# Nanobody variants against a Nitrospina J domain-containing protein

Target, a J domain-containing protein from Nitrospina (possibly one domain of it): MFDKLFDWMKKNEPSKEAPPETAELTPEAKQALIKNWYATLGVPEGSDLGTCRRAWKQLLAKYHKDLISEDDDAQQEASRMTQRINEAYRGLQDELF

Starting nanobody, numbered sequentially along the chain: QVQLQESGGGLVQAGGSLRLSCAASGSIFDFSIMGWYRQAPGKQRELLASILFDGSAAYADSVKDRFTISRDNAKNTVYLQINSLKPEDTAVYYCNSDGISERGREYDYWGQGTQVTVSS

Computed backbone of the complex, before any changes:
């Protein structure tokens, strides 16, 4: 349930929420977002989209048990982590597509 | 196991429209990224559009003004509406499902493809 990979992913979450979609981003802020997306997926910066998608799939497979769990706390945490994994993949897809 | 069946292709005149369908059999649709690709003879397969299980979609710049991807999770079906078709859109169109099964196993399945031919 709480493992080292799970803790690593929480540590790599953005520390602040910002709605960058509707505001101009400096190049530095954009690069920080991109770096965080790669870190969220646990892949090197500059990885191609195929590598990012395989990492997304592996992470989703790790959370699958908790996603379908009857333990509400485990399910909610897995759902939140899946949301962040999906956000990271979506962001990288938009950049690399 | 997951099987993907594309339909809705055919011969159409330039300026016309088609709606492609991809029916997925199996109960793993909620844990997948669905995508539409195409491949013209002698060219590499290219990603046109993808849609996450939460409905978030992305498009290649070349088609984003003309193509729309959608999914109906109740029917386990993904659609690609392709409008304002041009002869250069002629290709075999493939559906892809990339995700995990109900048992948590990774998969990457492709349909057999549906031919779209656009005449001038």

All structures and binding effects described here were predicted by computation, and none was measured.

## Variant 1: F31I

Replacing F31 in CDR1 with isoleucine lowered predicted affinity relative to the starting nanobody, the first template. The phenylalanine had lightly touched target W56, L60, H64 and L67. The variant could not be placed reliably, but a shorter, branched side chain may reach this largely nonpolar patch less well.

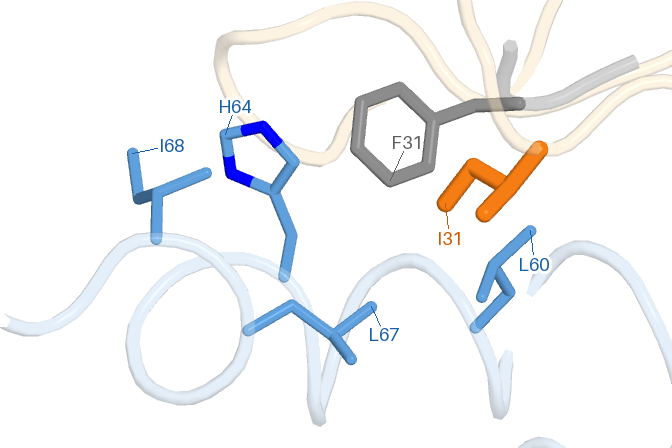
F31I overlaid on the earlier pose, with the old side chain gray, the new one orange and target L60, H64, L67 and I68 blue. In every panel, a dashed line is a polar contact in that particular model; the text goes by what most predictions agree on, which may be fewer bonds.

## Variant 2: G99Q

G99Q in CDR3 gave lower predicted affinity than the template. The glycine had grazed target W56 and K57, and the variant's binding position was uncertain. Glycine takes little room and permits unusual backbone angles, either of which the loop may have needed.

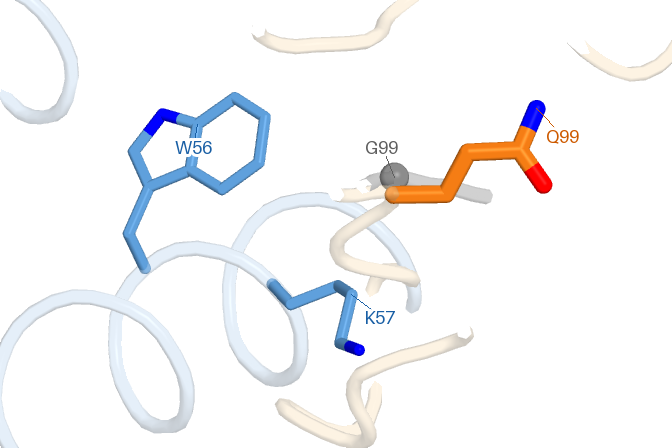
G99Q overlaid on the earlier pose, beside target W56 and K57.

## Variant 3: G104S and D108E

Predicted affinity was lower with the CDR3 pair G104S and D108E. Both original residues were peripheral, G104 near target A61 and H64, and D108 near target K57. No dependable complex emerged, and the two effects could not be separated.

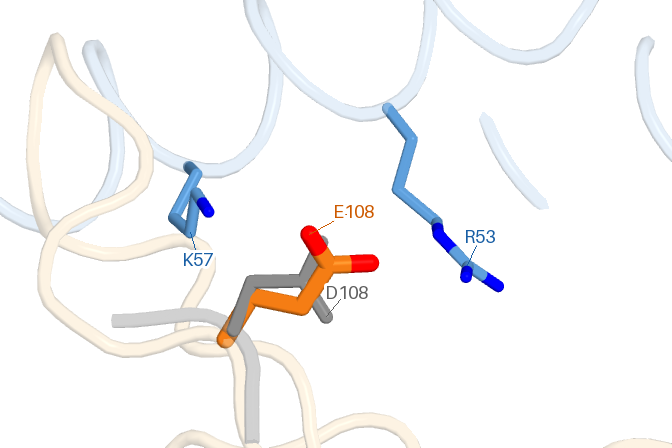
D108E overlaid on the earlier pose, with target R53 and K57.

## Variant 4: I33V

The CDR1 replacement I33V raised predicted affinity, and this variant became the template. Isoleucine had rested against target R53, W56 and Y89; valine, one carbon smaller, kept R53 and W56. Binder F31 gained contact with target W8, while framework Y37 lost its hydrogen bond to target R53. The smaller side chain may have let the surfaces settle together better while preserving nonpolar contact.

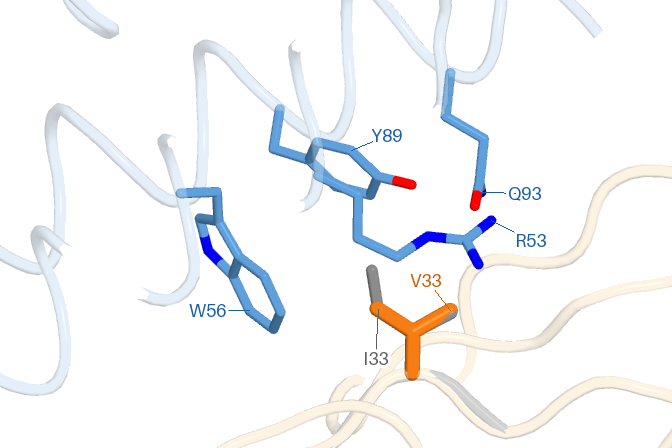
I33V with target R53, W56, Y89 and Q93, the old binder overlaid on the new pose.

## Variant 5: E102R

With E102R in CDR3, predicted affinity was much lower. The glutamate had touched target F2, and its backbone had hydrogen-bonded to target H64. The charge reversal left no trustworthy model from which to read a cause.

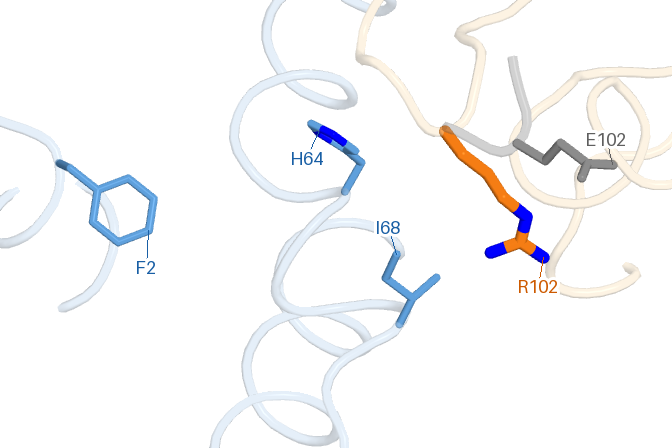
E102R near target F2, H64 and I68.

## Variant 6: S56P

S56P in CDR2 reduced predicted affinity. Proline lay against target R90 as serine had, and binder L52 gained contact with target W56, so the contacts did not explain the decline. Proline restricts the backbone and lacks serine's hydrogen-bond donors, which may have mattered.

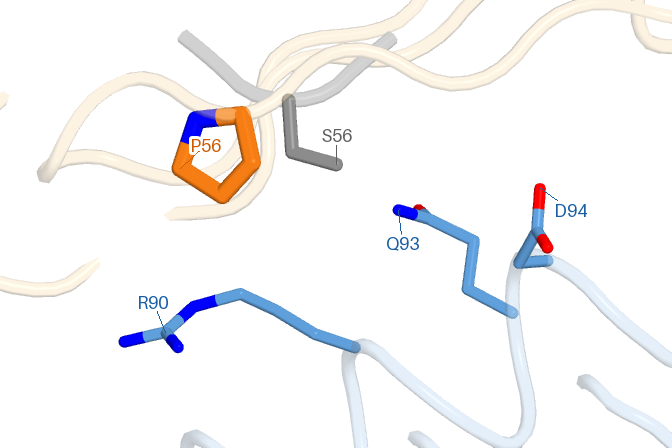
S56P beside target R90, Q93 and D94.

## Variant 7: V33S

Replacing V33 with serine left predicted affinity far below the template's. Valine had met target R53 and W56, whereas the serine variant had no reliable placement. Taken with I33V, this suggested that the position needed a compact side chain with enough nonpolar surface to cover the tryptophan.

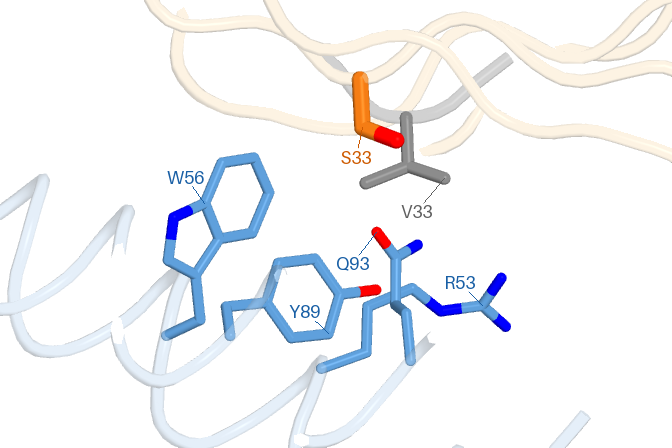
V33S among target R53, W56, Y89 and Q93.

## Variant 8: S50D and A57E

Together, S50D and A57E in CDR2 gave much higher predicted affinity, and both entered the template. D50 kept the serine's hydrogen bond to target Q93 and added a salt bridge to target R90. Position 57 stayed marginal, with alanine brushing target Q93 and glutamate brushing R90.

The nanobody also shifted on the target. Binder L52 traded target Y89 for W56 and N86, and binder F53 reached target L60. Binder F31 lost target W8, and binder D54 lost target P14. Added negative charge plausibly suited this arginine-bearing surface, but neither replacement was tested alone, so the gain belonged to the pair.

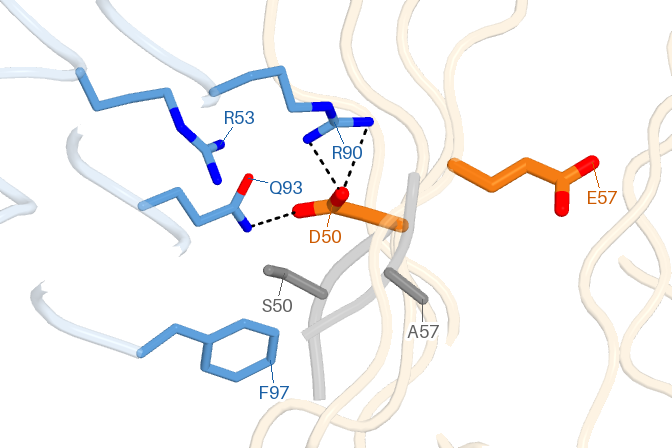
S50D and A57E with target R53, R90, Q93 and F97.

## Variant 9: G99D

Predicted affinity was far lower after G99D in CDR3. The glycine had made slight contact with target K57, yet an opposite charge beside that lysine yielded no credible complex. As with glutamine, lost space or backbone freedom was a plausible cause.

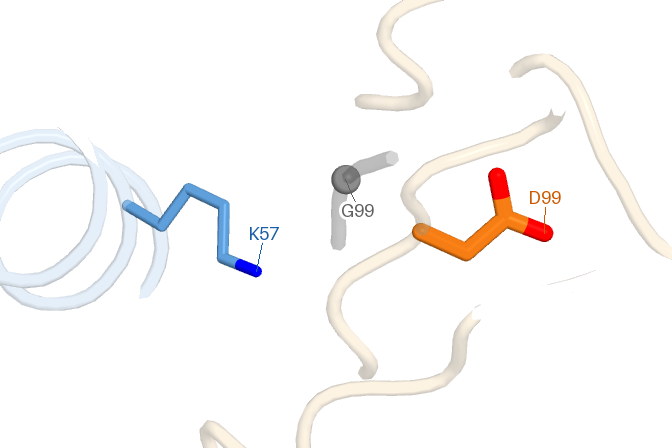
G99D next to target K57.

## Variant 10: D98V

D98V, also in CDR3, lowered predicted affinity sharply. The aspartate had lain against target K57 and formed salt bridges with both it and target R53. The variant's position was unresolved, but valine cannot pair with either charge, which probably accounted for the loss.

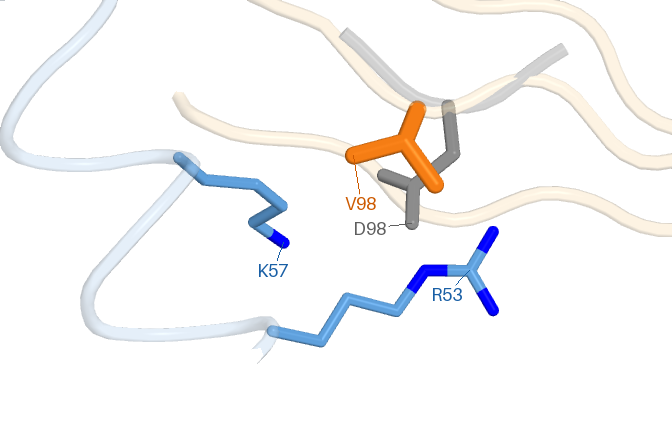
D98V facing target R53 and K57.

## Variant 11: F31I

On the current template, F31I gave much lower predicted affinity. The CDR1 phenylalanine now spanned target L5, L60, H64, L67 and I68, of which isoleucine retained only L60 and H64. Binder V33 also lost contact with target R53, and binder Y107 lost its backbone hydrogen bond to target K57. Both tests of this replacement suggested that the patch needed the ring's broad surface.

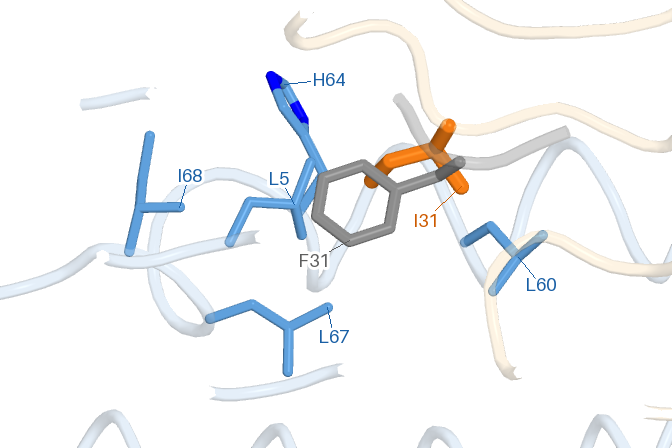
F31I against target L5, L60, H64, L67 and I68.

## Variant 12: L52W and E102H

Combining L52W in CDR2 with E102H in CDR3 brought predicted affinity down steeply. L52 had nestled against target W56, N86 and R90, and the backbone of E102 had bonded to target H64. Tryptophan may have crowded the leucine's site, but the complex was too uncertain to tell, and either replacement could have contributed.

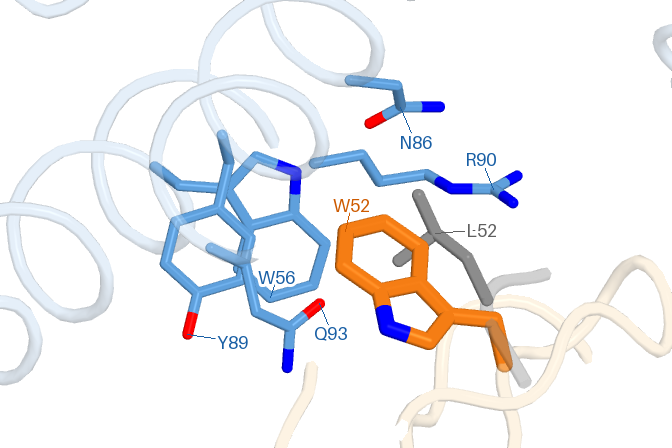
L52W amid target W56, N86, Y89, R90 and Q93.

## Variant 13: D50T and G104L

The variant carrying D50T in CDR2 and G104L in CDR3 had far lower predicted affinity. D50 had made a salt bridge to target R90 and a hydrogen bond to target Q93, while G104 had skimmed target A61 and H64. No convincing arrangement was found. Losing the charge and adding bulk to the loop were both possible causes.

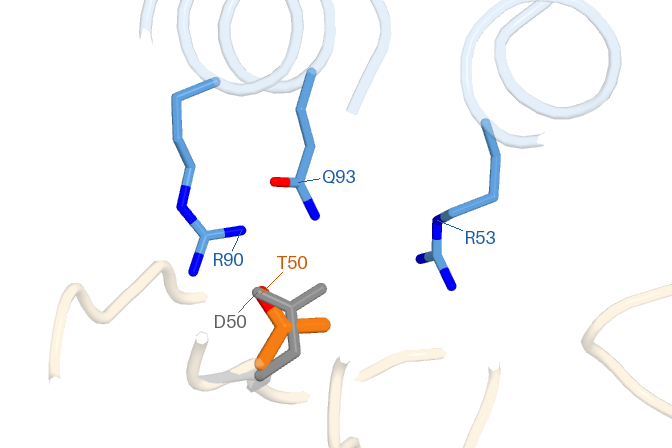
D50T overlaid on the earlier pose, with target R53, R90 and Q93.

## Variant 14: E102R

Introduced into the template containing D50 and E57, E102R gave higher predicted affinity and was carried forward. Arginine preserved the backbone hydrogen bond to target H64 and added contact with target L5. Binder D30 also reached L5, and binder F53 and framework N73 reached target M9. Binder F31 lost target L67, and F53 lost target N86.

The same replacement had been strongly unfavorable in variant 5. The intervening shift in pose may have allowed arginine's long side chain to meet the target's N-terminal helix, so a general preference for positive charge could not be inferred.

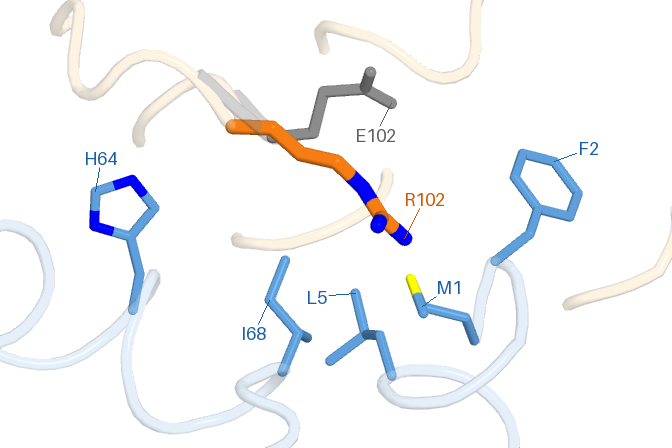
E102R near target M1, F2, L5, H64 and I68.

## Variant 15: S56Y

S56Y in CDR2 produced much lower predicted affinity. Serine had hydrogen-bonded to target R90 through both backbone and side-chain interactions. Tyrosine instead leaned on target P14 and R90 and hydrogen-bonded to target D94.

Binder D54 gained a salt bridge to R90, and binder F31 and A58 picked up target L67 and F97, respectively. However, binder D50 lost its salt bridge and backbone hydrogen bond to R90, and binder D30 lost target L5. The ring appeared to disturb a polar network worth more than the new contacts.

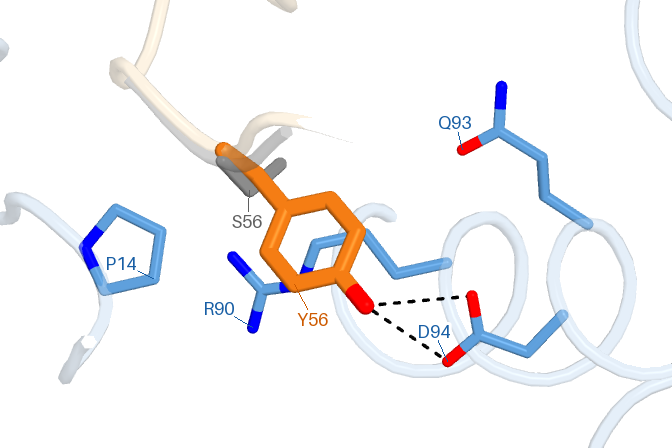
S56Y with target P14, R90, Q93 and D94.

## Variant 16: R103Q

R103Q in CDR3 left predicted affinity essentially unchanged, and the template was retained. Arginine had only fleeting contact with target H64 and K65, and glutamine with H64, consistent with a position that contributed little.

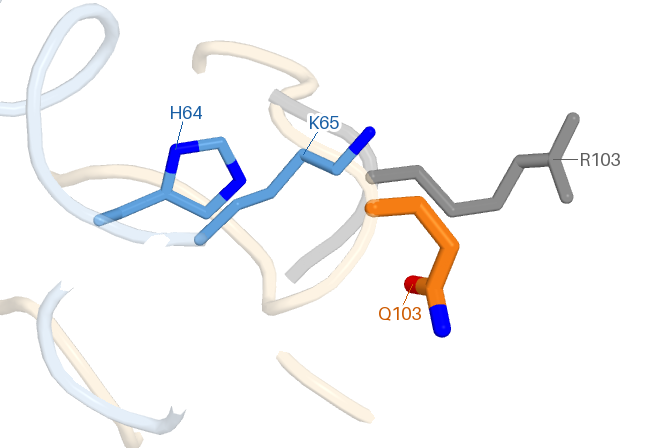
R103Q beside target H64 and K65.

## The final design

Variant 14, carrying I33V, S50D, A57E and E102R, was the best overall. Its interface was modelled with confidence, and its predicted affinity was much higher than the starting nanobody's.

Final sequence: QVQLQESGGGLVQAGGSLRLSCAASGSIFDFSVMGWYRQAPGKQRELLADILFDGSEAYADSVKDRFTISRDNAKNTVYLQINSLKPEDTAVYYCNSDGISRRGREYDYWGQGTQVTVSS

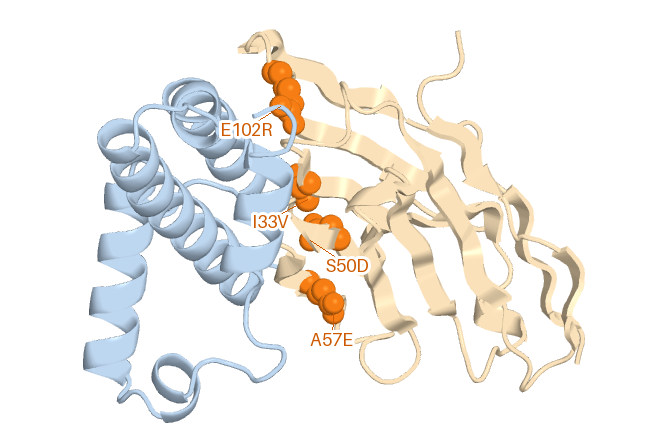
The final complex, with the target pale blue, the binder pale orange and the side chains that differ from the start as orange spheres.

## What the predictions favored

The predictions favored acidic side chains facing the target's basic helical surface. In the final model, binder D98 paired with target R53 and K57, and binder D50 with target R53 and R90. D50 arrived together with E57, whose separate contribution remained unknown. A small hydrogen-bonding serine at binder position 56 also engaged R90.

Nonpolar contacts favored particular sizes: a broad phenylalanine at binder position 31 against target L5, L60 and H64, and a compact valine at 33 against target R53 and W56. Binder L52 and F53 also covered W56, and binder I100 met target L60, A61 and H64, although none of these was varied alone. Arginine at binder position 102 reached target L5, but helped only with D50 and E57 present.

The predictions argued against removing the charge at binder position 98, trading the ring at 31 for isoleucine, putting serine at 33, or placing proline or tyrosine at 56. Glycine was preferred at 99, even over an acid beside target K57. Replacements at 52 and 104 lowered predicted affinity only in paired tests, so those positions called for caution without establishing a rule.